Shaping a minibinder for a phycobilisome protein

A tyrosine stands out on the helical surface we are looking at today, because a binder can both lean on its ring and hydrogen-bond to it. Around it lie leucines, a methionine and several charged side chains. The surface belongs to our target, a phycobilisome protein from Cyanophyceae, possibly a single domain of it.

Here is the target sequence: MQAELNELLVQAENRYLQTEELLGFKSYAETLAQRLKIYEFLRDREVVIFQPIADQIQTQFPQEKQERLEQILQQWILIFRHSAMAMLLNDSKYLQERVIDWLLGLVQAHNSQAIDTQVYQLLNTRLNELLSPKALIFLQPFLEQVKTHLLEPGTQKSTR

And here is our starting minibinder, 63 residues long: SNAQLGGSPYGWAEPGLTKLLAKRLLAVLPNHPIYEELKALVEEDDDEYEEEKFIKIFRKFFQ

Every structure and every effect on binding that I describe is computed, and none is measured.

In the starting model, the binder's Trp12 and Glu51 both meet that tyrosine, the target's Tyr39. Trp12 sits in a loop ahead of the binder's first helix, and Glu51 in its third helix. Both helices also lay hydrophobic side chains against the target. Each trial makes one mutation in the best design so far, which I call the baseline.

In trial 1, if Glu14Asp is tested, it should come out behind the baseline. The binder's Glu14 reaches from the loop to form a salt bridge with the target's Arg98. Aspartate keeps the charge but is a carbon shorter, and the variant has no reliable placement on the target. Reach probably matters here.

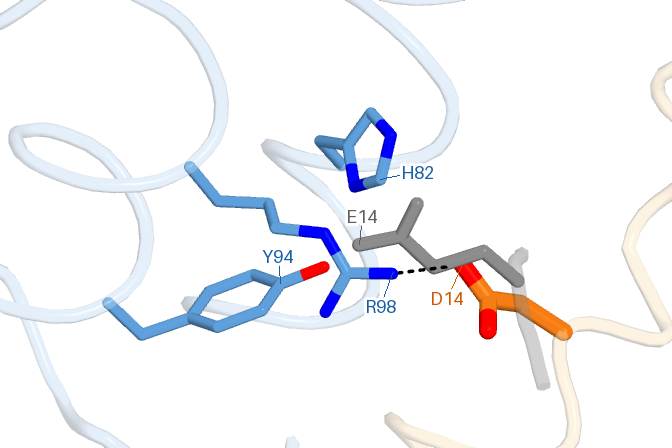
Glu14Asp, with the old side chain in gray, the new one in orange, and the target's His82, Tyr94 and Arg98 in blue. Only one of the repeated predictions is pictured each time, with dashes for its possible hydrogen bonds; a bond that most other predictions lack is treated as absent in the text.

Once Gln4Met is in place, in trial 2, the binder is predicted to hold the target about as before. This loop glutamine only grazes the target's Arg81, whereas methionine rests against the target's Ile77. An extra hydrophobic contact here seems to be worth little, and Gln4 stays.

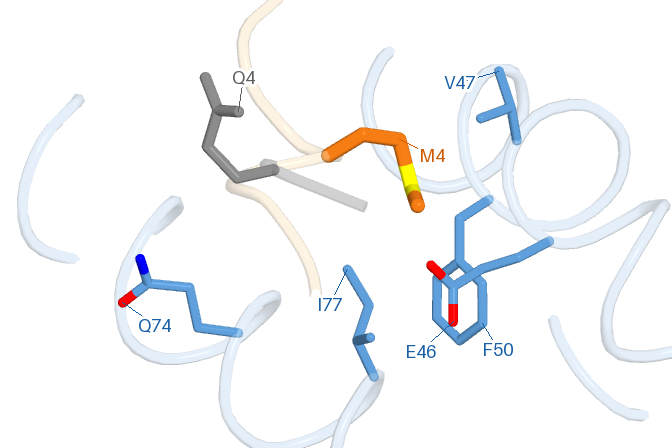
Gln4Met, with the target's Glu46, Val47, Phe50, Gln74 and Ile77.

What Ala13Tyr does in trial 3, basically, is reduce predicted binding. The loop alanine lightly brushes the target's Tyr39 and Met85. With tyrosine, the model cannot settle on a bound arrangement, perhaps because there is too little room for a ring.

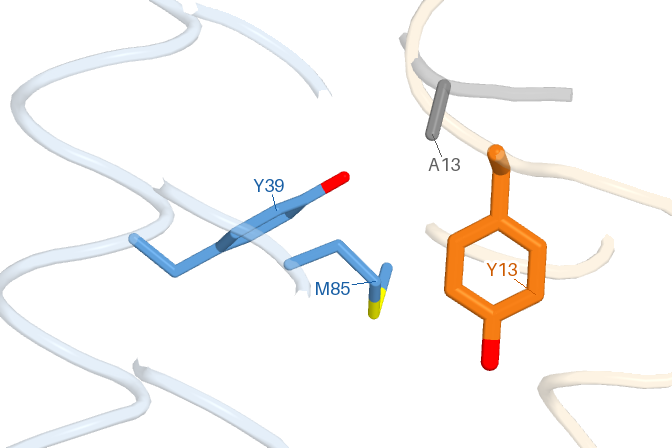
Ala13Tyr, beside the target's Tyr39 and Met85.

Were the binder to take on Trp12Phe, our trial 4, the expected result would be a loss of binding. Tryptophan nestles among the target's Tyr39, Leu42, Arg43, Glu46, Phe80, Arg81 and Ala84. It also hydrogen-bonds to Glu46, and through its backbone to Arg81. Phenylalanine is smaller and has no ring NH to donate, and either shortfall could explain why this variant finds no dependable fit.

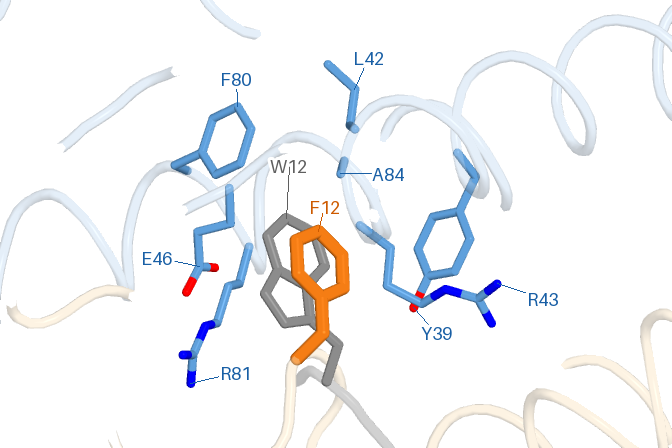
Trp12Phe, among target residues including Tyr39, Arg43, Glu46 and Phe80.

If we try Leu25Met, in trial 5, it should fall behind the baseline. Leu25, on the binder's first helix, lies against the target's Tyr28 and Leu32. Methionine is hydrophobic too, yet the docking becomes uncertain. Its slender, flexible chain may fill this spot less well than branched leucine does.

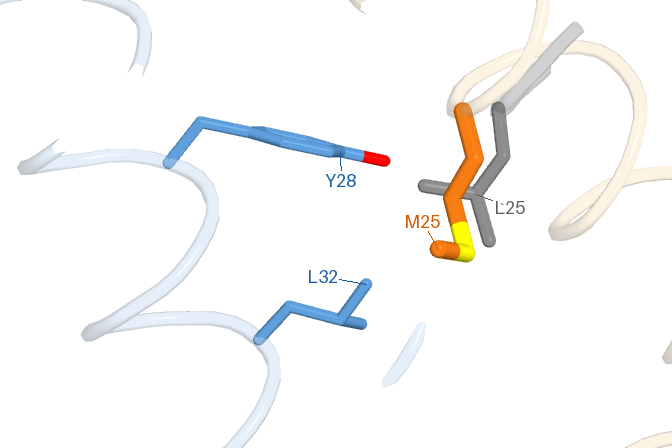
Leu25Met, with the target's Tyr28 and Leu32.

Once Trp12Tyr is made, in trial 6, the binder is predicted to grip more loosely. Tyrosine can donate a hydrogen bond, as tryptophan does to the target's Glu46, but no trustworthy complex emerges. Taken with phenylalanine, this suggests that the pocket favors the size and shape of tryptophan's double ring.

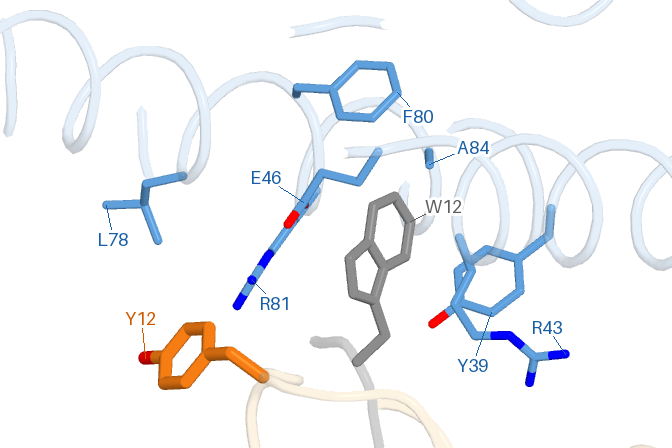
Trp12Tyr, laid onto the earlier design's pose, with target residues including Tyr39, Glu46 and Arg81.

In trial 7, what Glu14Gln does is lower predicted binding. Glutamine has about the reach of glutamate but no charge for the salt bridge to the target's Arg98, and the binder's position is left in doubt. Recall the aspartate: this position appears to need length and charge together.

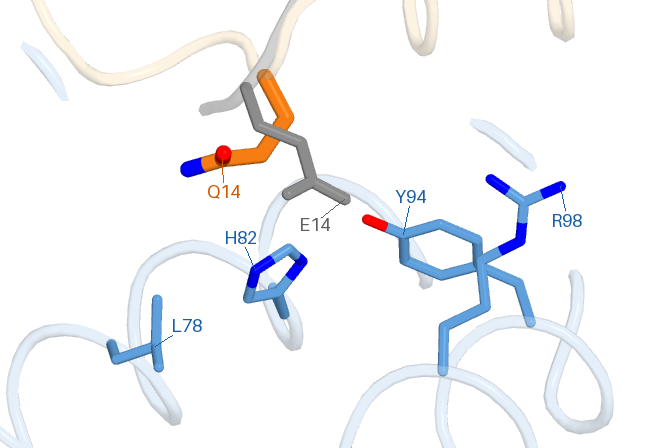
Glu14Gln, with the target's Leu78, His82, Tyr94 and Arg98.

Were the binder to carry Leu26Val, as in trial 8, we would expect weaker binding. Leu26, on the first helix, has no lasting contact with the target, and the variant cannot be placed with confidence, so contacts do not explain this. Valine branches close to the backbone and suits helices less well, which might unsettle the binder itself.

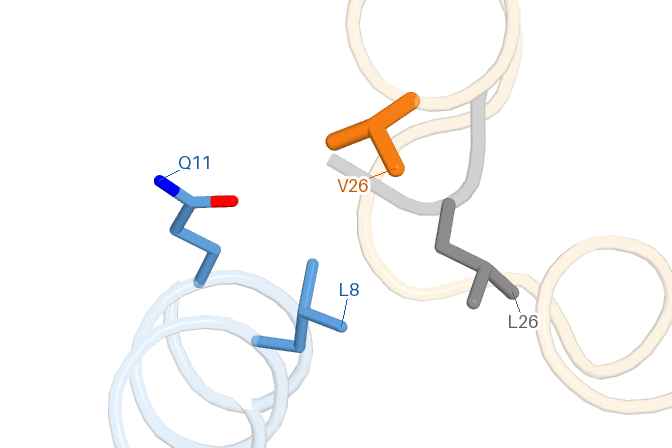
Leu26Val, laid onto the earlier design's pose, with the target's Leu8 and Gln11.

If Lys23Tyr is tested, in trial 9, it should trail the baseline. This lysine, also on the first helix, makes no consistent contact with the target, and with tyrosine the complex is poorly defined. The mutation removes a positive charge and adds a ring, but the contacts offer no explanation.

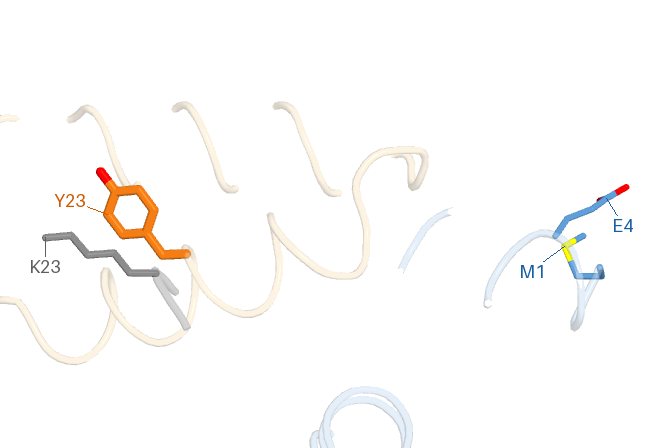
Lys23Tyr, with the target's Met1 and Glu4.

Once Glu51Ala is introduced, in trial 10, the binder is expected to hold on less tightly. From the third helix, Glu51 leans on the target's Tyr39, hydrogen-bonds to it, and forms a salt bridge with the target's Arg43. A methyl group can supply neither polar interaction, which plausibly accounts for the lack of a convincing bound model.

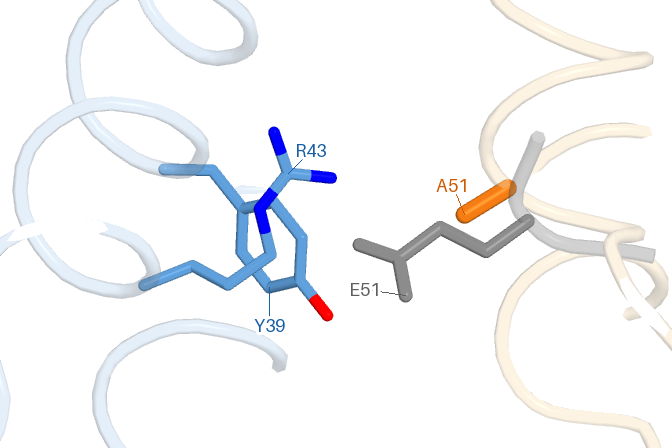
Glu51Ala, laid onto the earlier design's pose, with the target's Tyr39 and Arg43.

What Leu25His does in trial 11 is weaken modelled binding. A polar ring replaces the leucine that meets the target's Tyr28 and Leu32, and no clear binding geometry results. Since methionine also falls short, this patch seems to prefer leucine's shape as well as its oily character. Our baseline is still the starting design.

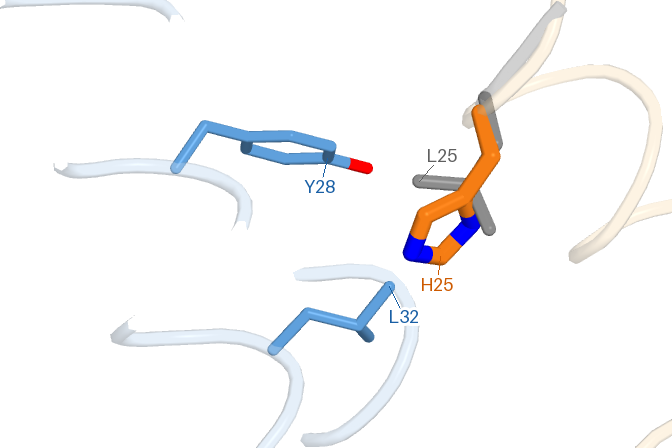
Leu25His, laid onto the earlier design's pose, with the target's Tyr28 and Leu32.

Were the binder to take on Leu17Phe, in trial 12, the predicted result would be an improvement in binding. On the first helix, leucine touches the target's Met85 and Tyr94. Phenylalanine keeps both and extends to the target's Leu88 and Leu89. Nearby, the binder's Leu20 picks up Tyr94, while its Leu21 loses touch with the target's Leu32. The broader ring probably covers this hydrophobic patch more fully, and Phe17 joins the baseline.

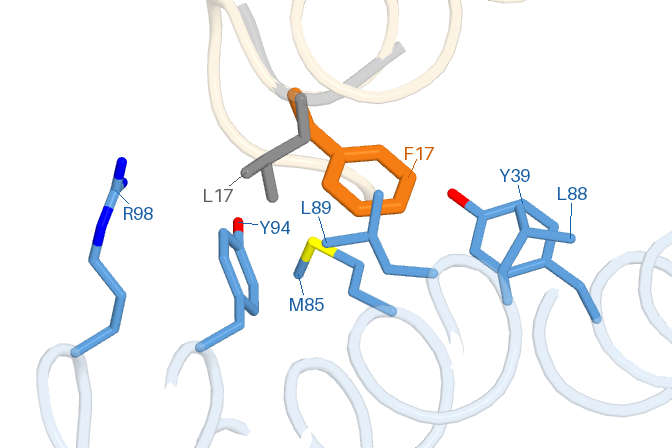
Leu17Phe, with target residues including Met85, Leu88, Leu89 and Tyr94.

If Ala3Val is tested, in trial 13, it should come out roughly level with the baseline. Alanine, in the binder's opening loop, has no regular partner, while valine reaches the target's Ile77. As with Gln4Met, touching that isoleucine seems to add little, so Ala3 remains.

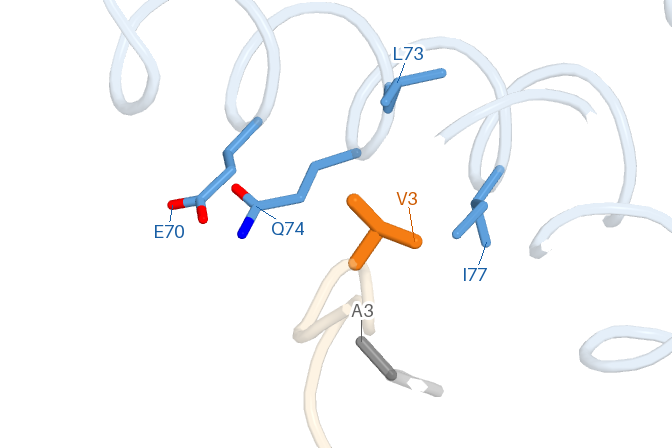
Ala3Val, with the old binder laid onto the new pose, near the target's Glu70, Leu73, Gln74 and Ile77.

Once Leu26Met is in place, in trial 14, the binder is predicted to bind far more tightly. Neither side chain keeps up a contact with the target, and the only change elsewhere is that the binder's Leu29 leaves the target's Phe25, so the contacts do not explain the gain. Perhaps flexible, helix-friendly methionine suits the binder's own packing better than leucine, and valine suits it worse. Met26 is carried forward.

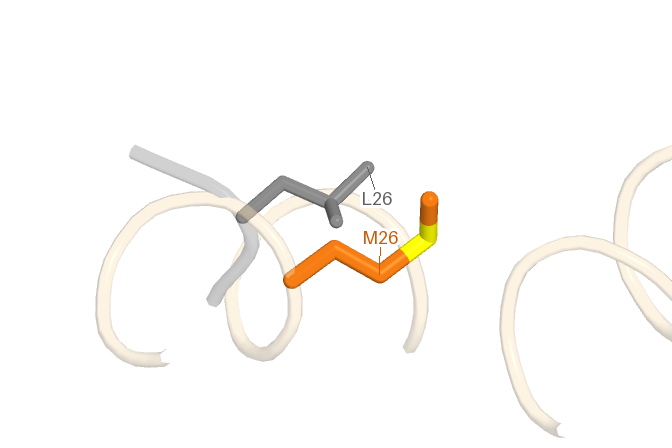
Leu26Met, with no target residue close enough to be drawn.

What Thr18Phe does in trial 15, basically, is boost predicted binding. Threonine, on the first helix, does not engage the target in any sustained way. Phenylalanine reaches the target's Tyr39 and Leu88, residues already met by the binder's Trp12 and Phe17 respectively. The ring may therefore link two areas of packing. Phe18 enters the baseline alongside Phe17 and Met26.

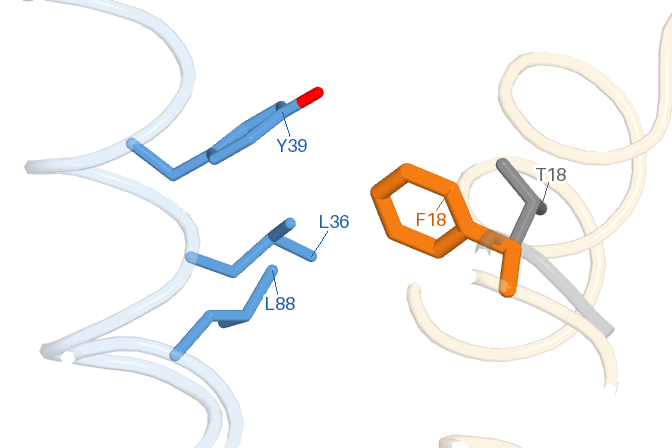
Thr18Phe, with the target's Leu36, Tyr39 and Leu88.

Were the binder to carry Phe58Val, in trial 16, we would expect a loss of binding. From the third helix, Phe58 spreads across the target's Leu32, Ala33 and Leu36. Valine keeps the leucines but misses Ala33. The binder's Leu29 and Phe54 gain contact with the target's Phe25 and Leu36 respectively, while its Leu21, back against Leu32 in the baseline, slips off. These adjustments apparently cannot replace the ring, and Phe58 stays.

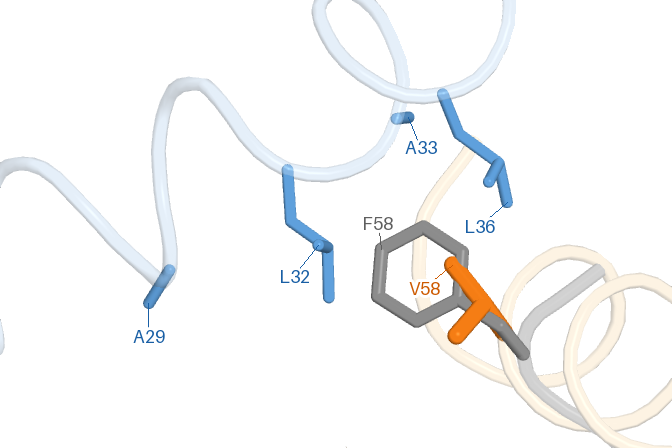
Phe58Val, with the target's Ala29, Leu32, Ala33 and Leu36.

If Phe58Ile is tested, in trial 17, it should land far behind the baseline. Isoleucine likewise keeps the target's Leu32 and Leu36 and loses Ala33, and the binder's Phe54 again meets Leu36. Both results suggest that a flat ring fits here better than a branched chain, though the contacts leave it unclear why isoleucine costs so much.

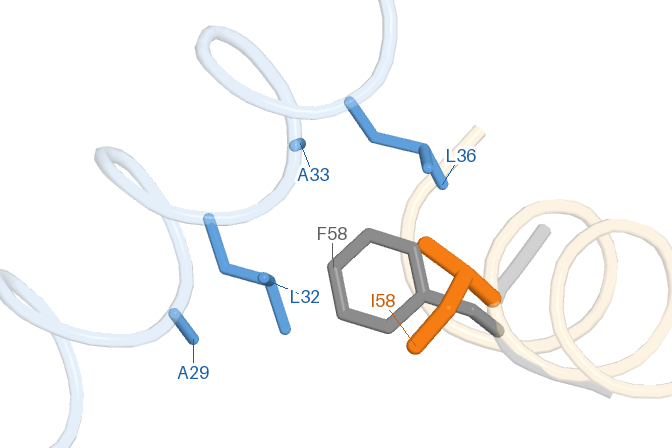
Phe58Ile, beside the target's Ala29, Leu32, Ala33 and Leu36.

Once Leu21Val is made, in trial 18, the binder is expected to bind much as before. Leu21, on the first helix, touches the target's Leu32, Leu88 and Leu89. Valine gives up Leu88, and the binder's Leu29 returns to the target's Phe25. The binder's Phe17 and Phe18 also cover Leu88, which may make the shorter chain tolerable. The baseline keeps Leu21.

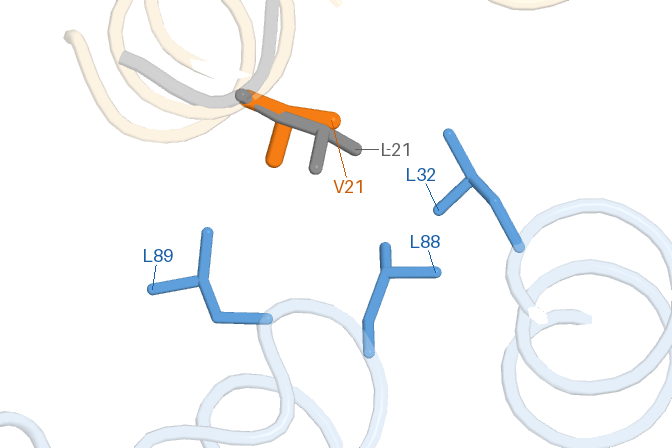
Leu21Val, with the target's Leu32, Leu88 and Leu89.

That brings us to the best design overall, which carries Leu17Phe, Thr18Phe and Leu26Met. It is predicted to bind far better than the start, and its interface is modelled with confidence.

Here is its sequence: SNAQLGGSPYGWAEPGFFKLLAKRLMAVLPNHPIYEELKALVEEDDDEYEEEKFIKIFRKFFQ

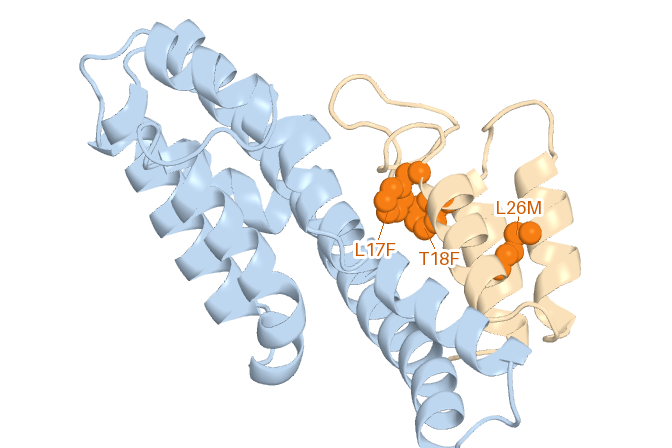
The whole final complex, with the target in pale blue, the binder in pale orange, and the side chains that differ from the start as orange spheres.

So what does this target want? In the binder's loop, the predictions favor tryptophan at position 12, filling the pocket by the target's Tyr39 and Glu46, a small residue at 13, and glutamate at 14. In the final model that glutamate pairs with the target's Arg98 and hydrogen-bonds to its His82 and Tyr94.

On the binder's first helix, they favor phenylalanines at 17 and 18 over the hydrophobic surface around the target's Leu88, leucine or valine at 21, and leucine at 25. They also prefer methionine at 26, and lysine over tyrosine at 23, for reasons the contacts do not reveal. On the third helix, they favor glutamate at 51 for the target's Tyr39 and Arg43, and phenylalanine at 58 across its Leu32, Ala33 and Leu36.

The predictions argue against shrinking the binder's rings at 12 and 58, shortening or neutralizing those glutamates, crowding position 13, placing methionine or histidine at 25, or putting valine at 26. They give little reward for extra contact near the binder's amino terminus.